An antibody Fv against a bacterial polymerase beta nucleotidyltransferase domain-containing protein

The Fv covered a patch of helix and loop on its target, a bacterial polymerase beta nucleotidyltransferase domain-containing protein. The surface brought together a histidine near the N-terminus, another on a separate loop, and a stretch mixing aspartates with leucines. All structures and outcomes here were predicted by computation, and no binding was measured.

Target sequence: MDFPHKAAVIQTILDAAPGIKKIFLFGSRARGDNKNPHADIDIGIIGSRKADFSVLAKIADALDCLDTLYSIDVSDFTERNDAFSQQAFSEMVVLYEKK

Starting Fv: VH: QVQLQESGPGLVKPSETLSLTCTVSGGSISHFSWSWIRQPPGKGLEWIGYIDFGGDAYYNPSLRSRVTISVDTSKNQFSLKLSSVTAADTAVYYCARLLLRITAKREDRNIWGQGTMVTVSS VL: DIQMTQSPSSLSASVGDRVTITCQASQDISSYLNWYQQKPGKAPKLLIYDASKLLTGVPSRFSGSGSGTDFTFTISSLQPEDIATYYCQQNYDYPLTFGLGTKVDIK

Computed backbone of the complex, before any changes:
């Protein structure tokens, strides 16, 4: 599913954090039920290991430089299987997957 | 500090292509989006479009069929081409880092070039 | 496209007068509205963002208000250096669009 600046968003995340295996969209944008260009983009990442605070902060800082109408919220789903993660996985749209 | 400077021919013949370049100095073109705006003499401002550093461009529908915006990160430049020009395309052309989302944290990122007059005349 | 209807197109006022300019959007744009000042021969300068938030360094005599479709820009006490054309601009959605401008003069 496309959203404005998708390629630049993916590139920004990959440049900020090595070891990313998967980047995906979840939430209302993944379900296709929001029309507000300023609605948040909910992004999940999966990496080779769980992201610590410094990695998430680096991603957030890099995305803050990217100028988009929407705000971007990035969450780490590495090795998660709780109920929230299962909901996100059930609706996810894969944006990037390392081959 | 970041500065933007437009360059290109000030006179373009009807039916030809208007071509302008914006050179970014004092900062990197990477990680930002870059706009072209024009203002016909004595008239208001018209947003032409913009390009992100990943190469995705968005154009005003009124000009979309005639406009191309490009970025060259190696030269720290972005450019405007407007084809099939007429006298109606006579304007001051500005390049800008025109923020799409402004916050208190990002106030200082809204930067305009000085503008360059382009006249379309035979 | 979101049309921005700005009024008046021009006005003249005395130094010290309160000046009011209005801008109406063709659809609800929440508070995603900016105000620019443009002096002759110069690029526009951003004064106000998010309808009401003053950029750092902009004199406090400038203010903005409104949300949805109706917005107001005010100069509380007009000064000689405020002679300019003022534009509203929405950044709610593409394409970004401007009002036609209000030319402010001193009589």
């Amino acid at each position: 599913m496309d959203f404005p600046h998708k390629a630049a968003v993916i590139q920004t995340i990959l440049d900020a954090a090595p070891g990313i295996k998967k980047i995906f969209l979840f939430g209302s944008r993944a379900r296709g039920d929001n029309k507000n260009p300023h609605a948040d983009i909910d992004i999940g990442i999966i990496g080779s290991r769980k992201a610590d605070f410094s990695v998430l902060a680096k991603i957030a800082d890099a995305l803050d430089c990217l100028d988009t109408l929407y705000s971007i919220d990035v969450s780490d789903f590495t090795e998660r299987n709780d109920a929230f993660s299962q909901q996100a996985f059930s609706e996810m749209v894969v944006l990037y997957e390392k081959k | 500090q970041v500065q933007l400077q437009e360059s290109g021919p000030g006179l373009v013949k009807p039916s030809e292509t208007l071509s302008l370049t914006c050179t970014v100095s004092g900062g990197s073109i990477s990680h930002f989006s870059w706009s072209w705006i024009r203002q016909p003499p004595g008239k208001g401002l018209e947003w032409i479009g913009y390009i992100d550093f990943g190469g995705d461009a968005y154009y005003n529908p009124s000009l979309r069929s005639r406009v191309t915006i490009s970025v060259d990160t190696s030269k720290n430049q972005f450019s405007l081409k407007l084809s099939s020009v007429t006298a109606a395309d006579t304007a001051v052309y500005y390049c800008a880092r025109l923020l799409l989302r402004i916050t208190a944290k990002r106030e200082d990122r809204n930067i305009w070039g000085q503008g360059t007059m382009v006249t379309v005349s035979s | 496209d979101i049309q921005m209807t700005q009024s008046p197109s021009s006005l003249s006022a005395s130094v010290g007068d309160r000046v009011t300019i209005t801008c109406q959007a063709s659809q609800d744009i929440s508070s995603y509205l900016n105000w620019y000042q443009q002096k002759p021969g110069k690029a526009p300068k951003l004064l106000i963002y998010d309808a009401s938030k003053l950029l750092t360094g902009v004199p406090s005599r400038f203010s903005g208000s409104g949300s949805g479709t109706d917005f107001t820009f005010t100069i509380s006490s007009l000064q000689p250096e405020d002679i300019a054309t003022y534009y509203c601009q929405q950044n709610y959605d593409y394409p970004l669009t401007f009002g036609l401008g209000t030319k402010v003069d001193i009589k």

HC and LC denote the binder's heavy and light chains, each numbered sequentially. In the starting model, CDR-H2 and LC Tyr94 gathered around target His5, CDR-H3 engaged target Asp64 and Asp67, and CDR-L1 and CDR-L3 met target His38. Each mutant was built on and compared with the reference, meaning the best design up to that point.

The first swap, LC Y32F, removed the hydroxyl from a CDR-L1 tyrosine that rested against target His38. Versus the reference, the mutant was predicted to bind about equally well. Phenylalanine kept the same contact, suggesting that the ring was sufficient there. The starting design remained the reference.

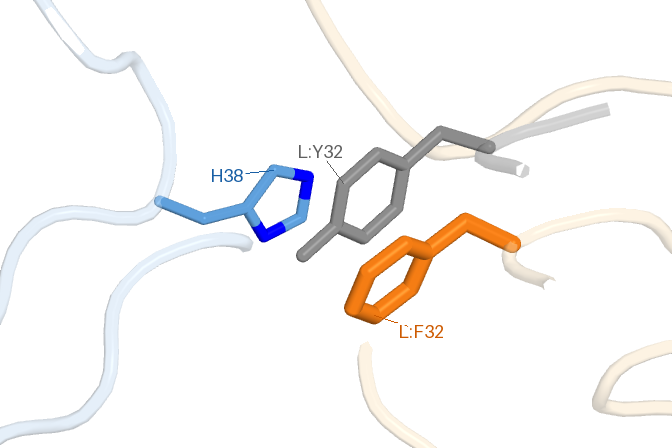
LC Y32F beside target His38, with the old side chain in gray, the new one in orange and the target in blue. The close-ups each come from a single predicted structure, whose polar contacts are dashed; the text goes by what most predictions agree on, which may be fewer bonds.

HC E107Q replaced an acid with its neutral amide at a CDR-H3 position that had no persistent target contact. With the reference as the baseline, the swap raised predicted affinity, and it was carried forward. Gln107 made no lasting contact either. Elsewhere, HC His31 reached target Cys65, HC Asp56 bonded to the backbone of target Lys6, and LC Tyr94 met target Pro4, while target His5 lost its hydrogen bond to HC Tyr50 and its contact with HC Tyr58. Removing negative charge from a loop facing target aspartates may have helped indirectly.

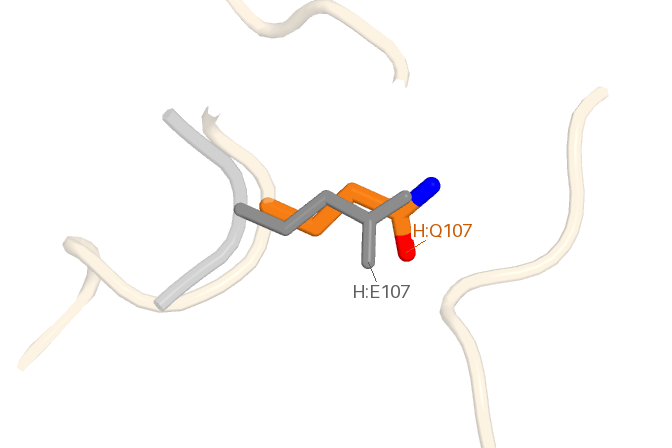
HC E107Q, with no target residue near enough to draw.

HC L99S in CDR-H3 came together with LC N91L in CDR-L3. Leu99 had grazed target Asp67, and the backbone of Asn91 had hydrogen-bonded to target His38. Grafting the pair onto the reference greatly improved its modelled grip, and both swaps were kept. Ser99 formed a hydrogen bond to target Asp67, whereas Leu91 only brushed target His38 and Leu69. HC Ser33 gained a bond to the backbone of target Leu66, and LC Tyr94 shifted from target Pro4 to Tyr70. A hydroxyl plausibly suited the aspartate better than a hydrocarbon did, but neither swap was tested alone.

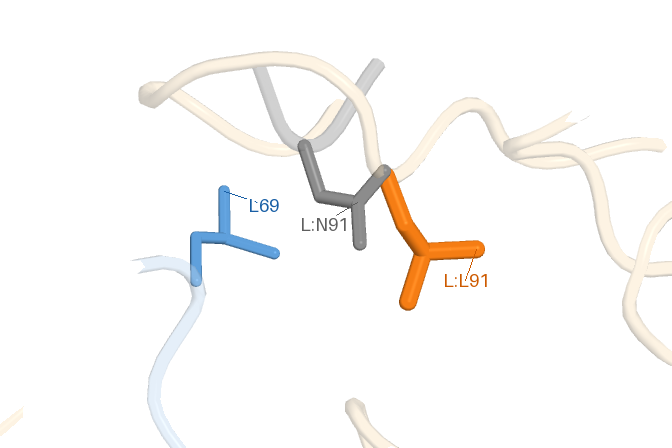
LC N91L with target Leu69.

LC Y92L changed a CDR-L3 tyrosine that lay against target Pro37 and His38 and bonded to the latter through its backbone. All told, the mutant was predicted to bind more strongly, and it became the reference. Leu92 made only glancing contact with target Leu69, but neighbouring LC Asp93 took over target His38, with packing and a hydrogen bond, and HC Tyr50 regained its bond to target His5. The bond from HC Ser99 to target Asp67 disappeared, and HC His31 eased away from target Cys65 and Leu66. The benefit probably came from this rearrangement more than from leucine's own contact.

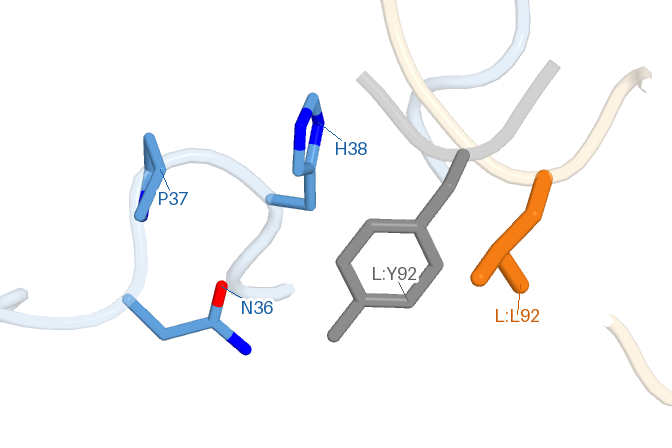
LC Y92L with target Asn36, Pro37 and His38.

HC D56S was paired with LC Y94T. Asp56, in CDR-H2, had touched target His5 and bonded to its backbone. Tyr94, in CDR-L3, had lain across target Leu69 and Tyr70 and bonded to the Leu69 backbone. The Fv carrying both swaps fell far short of the reference in predicted binding. It could not be placed reliably on the target, so the cost of shortening each side chain could not be separated.

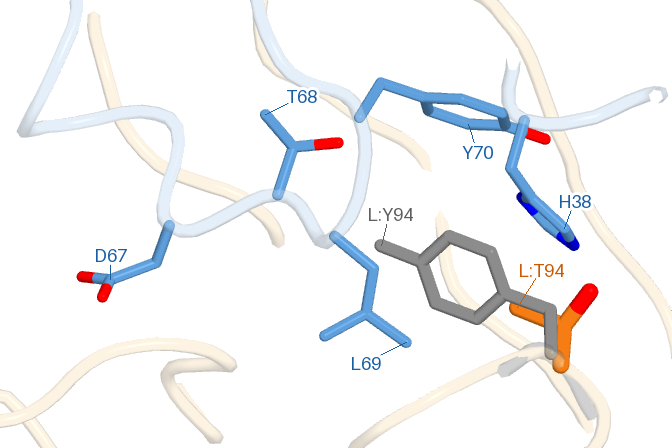
LC Y94T overlaid on the earlier pose, with target His38 and Asp67 through Tyr70.

LC Y94G, on its own, removed the side chain that covered target Leu69 and Tyr70. Versus the reference, this mutant was predicted to be a far weaker binder. No dependable bound structure emerged. Loss of the tyrosine's contacts was a likely cause, although glycine could also have made the loop more flexible.

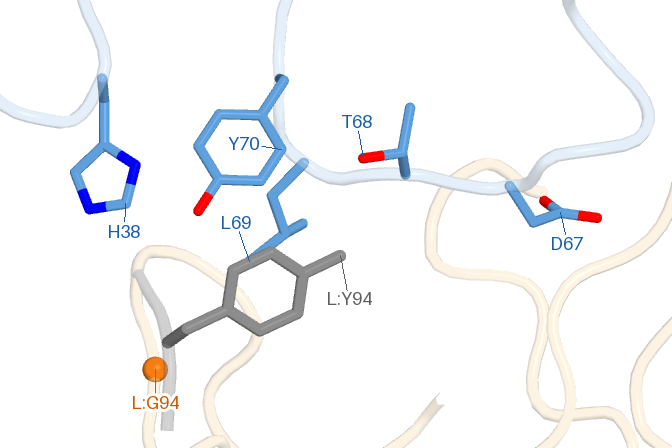
LC Y94G overlaid on the earlier pose, with target His38 and Asp67 through Tyr70.

HC F32M and HC Y50L replaced aromatic rings with aliphatic side chains. Phe32, in CDR-H1, had leaned on target Cys65, while Tyr50, in CDR-H2, had both touched and hydrogen-bonded to target His5. Relative to the reference, the pair sharply lowered predicted affinity. The binding geometry became uncertain. Leucine could not reproduce the tyrosine's hydrogen bond, but either swap may have contributed.

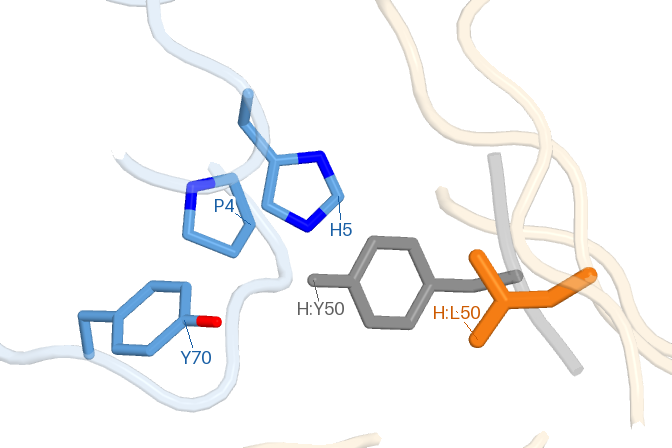
HC Y50L with target Pro4, His5 and Tyr70.

HC S33R was combined with HC L100A. Ser33, in CDR-H1, had bonded to the backbone of target Leu66. Leu100, in CDR-H3, had nestled against target Asp67 and Leu69, its backbone bonding to Asp67. Adding these swaps to the reference greatly loosened its modelled grip and left no trustworthy complex. Arginine may have crowded a small site, alanine may have left a gap, or both.

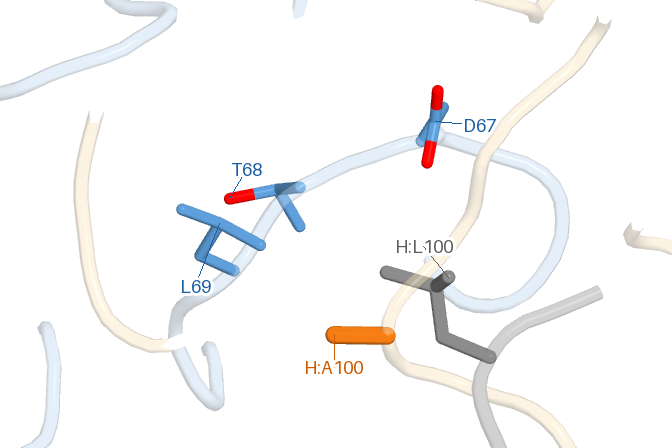
HC L100A with target Asp67, Thr68 and Leu69.

LC Y94F took just the hydroxyl from the tyrosine that contacted target Leu69 and Tyr70 and bonded to the Leu69 backbone. All told, the mutant was expected to bind far more weakly, and its position on the target was unresolved. Since phenylalanine fared badly, as glycine had, a ring alone seemed insufficient. The position probably needed a hydroxyl held at tyrosine's reach, which threonine could not supply either.

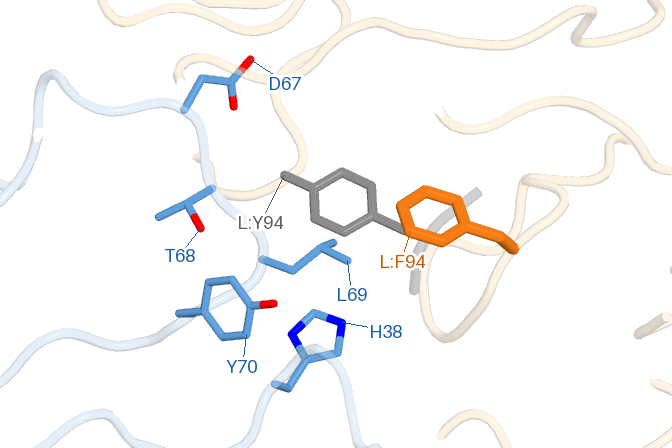
LC Y94F with target His38 and Asp67 through Tyr70.

HC F53L altered a CDR-H2 ring that sat against target Ala8, Gln11 and Leu66. The Fv carrying it underperformed the reference by a wide margin in predicted binding, with no well-defined docking arrangement. Hydrophobicity alone was apparently not enough, perhaps because the broad ring bridged the neighbouring helices better than leucine could.

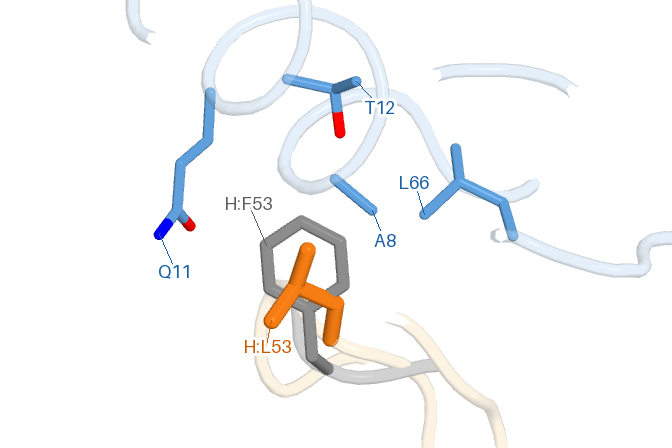
HC F53L with target Ala8, Gln11, Thr12 and Leu66.

HC R109M replaced a CDR-H3 arginine that formed a salt bridge with target Asp67 and a hydrogen bond to the backbone of target Asp64. Versus the reference, the mutant was computed to be a much weaker binder. Its contacts could not be assigned with confidence. Methionine offered length without charge or hydrogen-bond donors, which this acidic patch probably required.

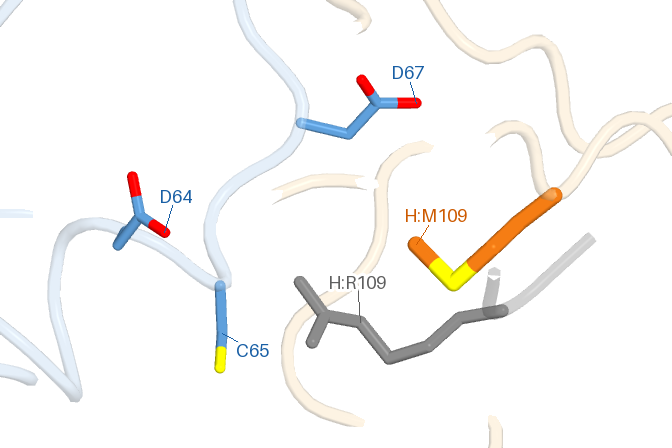
HC R109M with target Asp64, Cys65 and Asp67.

HC R106K was tried alongside LC Y94T. Arg106, in CDR-H3, had lain along target Asp64 and formed salt bridges with it and Asp67, while Tyr94 had held target Leu69 and Tyr70. With the reference as the baseline, predicted affinity dropped steeply, and no reliable placement was found. Lysine preserved the charge, and losing Tyr94 could have explained the whole result, so the effect of R106K remained open.

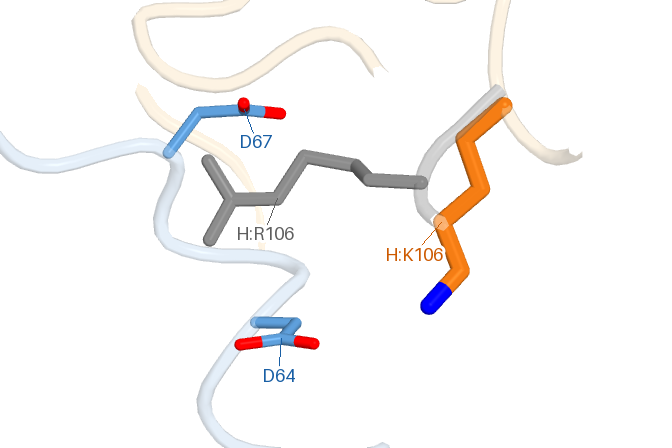
HC R106K overlaid on the earlier pose, with target Asp64 and Asp67.

HC Y50F removed the hydroxyl from the tyrosine that touched and hydrogen-bonded to target His5. Grafting it onto the reference greatly weakened the predicted grip. Phe50 still met target His5, but without the bond. LC Asp93 lost target His38 and HC Leu100 lost its packing against target Asp67, despite new bonds from HC Asp56 to the target Lys6 and Ala7 backbone and from HC Ser99 to target Asp67. The hydroxyl probably helped align this version of the interface, although the earlier E107Q mutant had improved while losing that same bond.

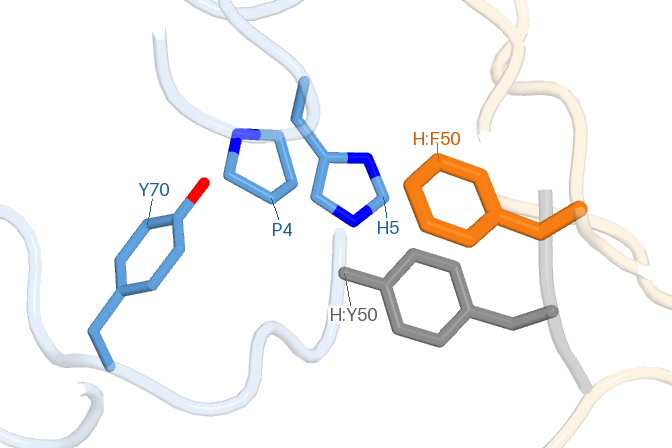
HC Y50F with target Pro4, His5 and Tyr70.

HC Y58M changed a CDR-H2 tyrosine that only skimmed target Tyr70. All told, the mutant was predicted to bind more weakly. Met58 made fuller contact with target Tyr70, and HC His31 and Asp56 gained bonds to the target backbone. However, HC Tyr50 lost its bond to target His5, LC Asp93 lost its bond to target His38, and HC Leu100 lost packing against target Asp67. Closer local contact apparently came at the expense of the wider fit.

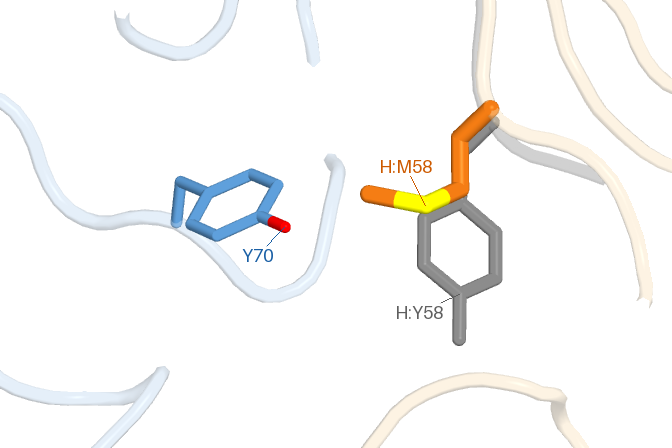
HC Y58M with target Tyr70.

HC S33D put a carboxylate where serine had hydrogen-bonded to the backbone of target Leu66. The Fv carrying this swap trailed far behind the reference in predicted binding and had no credible bound arrangement. Repulsion from nearby target Asp67 was one plausible reason. A preference for a small, neutral side chain would also fit the earlier mutant containing S33R.

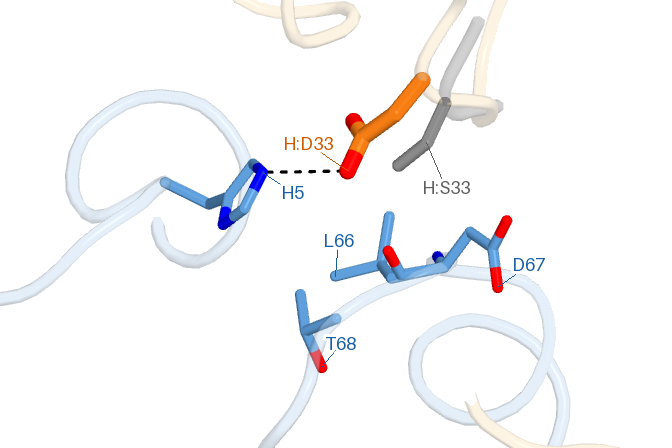
HC S33D with target His5, Leu66, Asp67 and Thr68.

HC R109E reversed the charge of the arginine that engaged target Asp64 and Asp67. Versus the reference, the mutant was predicted to bind far less well. Glu109 held no stable target contact, HC Arg106 traded its salt bridge with target Asp64 for a backbone bond, and HC Tyr50 and LC Asp93 lost their bonds to the target histidines. New contacts from HC Ser33 to target His5 and LC Tyr32 to target His38 did not compensate. Together with R109M, this pointed to a need for positive charge here.

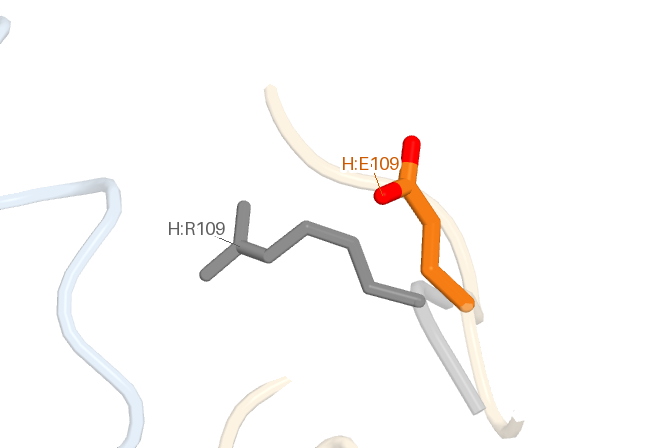
HC R109E, with the old binder overlaid on the new pose and no target residue near enough to draw.

HC H31S shortened a CDR-H1 histidine in light contact with target Ala62, Cys65 and Leu66. With the reference as the baseline, the swap lowered predicted affinity. Ser31 made no consistent contact, and although HC Asp52 and Asp56 gained interactions, HC Tyr50 lost its bond to target His5. Packing also lapsed between HC Phe53 and target Gln11, and between HC Leu100 and target Asp67. The histidine may have helped seat the heavy chain, though its faint contacts did not by themselves explain the loss.

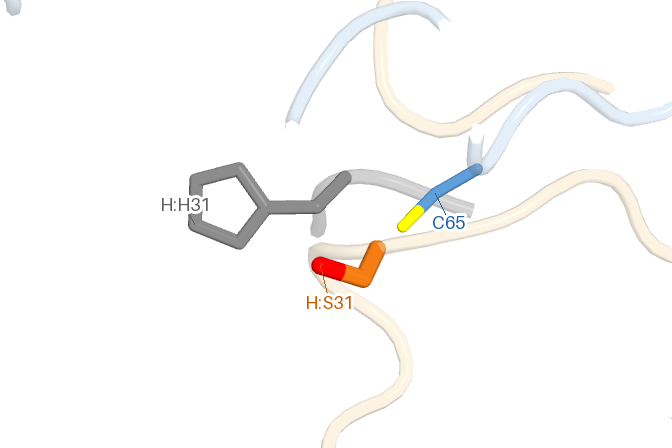
HC H31S with target Cys65.

The best design overall carried HC L99S, HC E107Q, LC N91L and LC Y92L. It was predicted to bind far better than the starting Fv, and its interface was modelled with confidence.

Final Fv: VH: QVQLQESGPGLVKPSETLSLTCTVSGGSISHFSWSWIRQPPGKGLEWIGYIDFGGDAYYNPSLRSRVTISVDTSKNQFSLKLSSVTAADTAVYYCARLSLRITAKRQDRNIWGQGTMVTVSS VL: DIQMTQSPSSLSASVGDRVTITCQASQDISSYLNWYQQKPGKAPKLLIYDASKLLTGVPSRFSGSGSGTDFTFTISSLQPEDIATYYCQQLLDYPLTFGLGTKVDIK

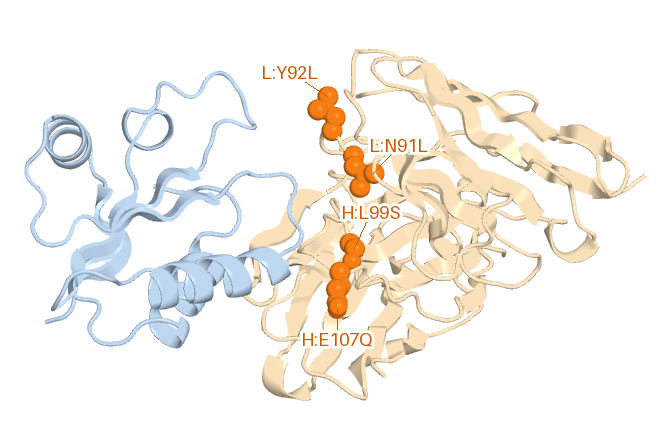
The whole final complex, with the target in pale blue, the binder in pale orange and side chains that differ from the start as orange spheres.

The predictions favored a positively charged CDR-H3 over target Asp64 and Asp67, with arginine at HC 109 and neutral glutamine in preference to glutamate at HC 107. They favored tyrosine, hydroxyl included, at HC 50 against target His5 and at LC 94 against target Leu69 and Tyr70. Around target Leu66, they preferred an aromatic ring at HC 53 and a small, neutral hydrogen-bonding residue at HC 33. Leucine at LC 92 was favored, with LC Asp93 taking up target His38, while HC Ser99 and LC Leu91 were supported only as a pair. HC Phe32, Asp52, Asp56, Leu100, Arg101 and Arg106 also lined the interface, but their individual importance was not isolated. The models argued against adding acid near the target aspartates, stripping either key tyrosine of its hydroxyl, and treating lightly engaged residues such as HC His31 and Tyr58 as free to change.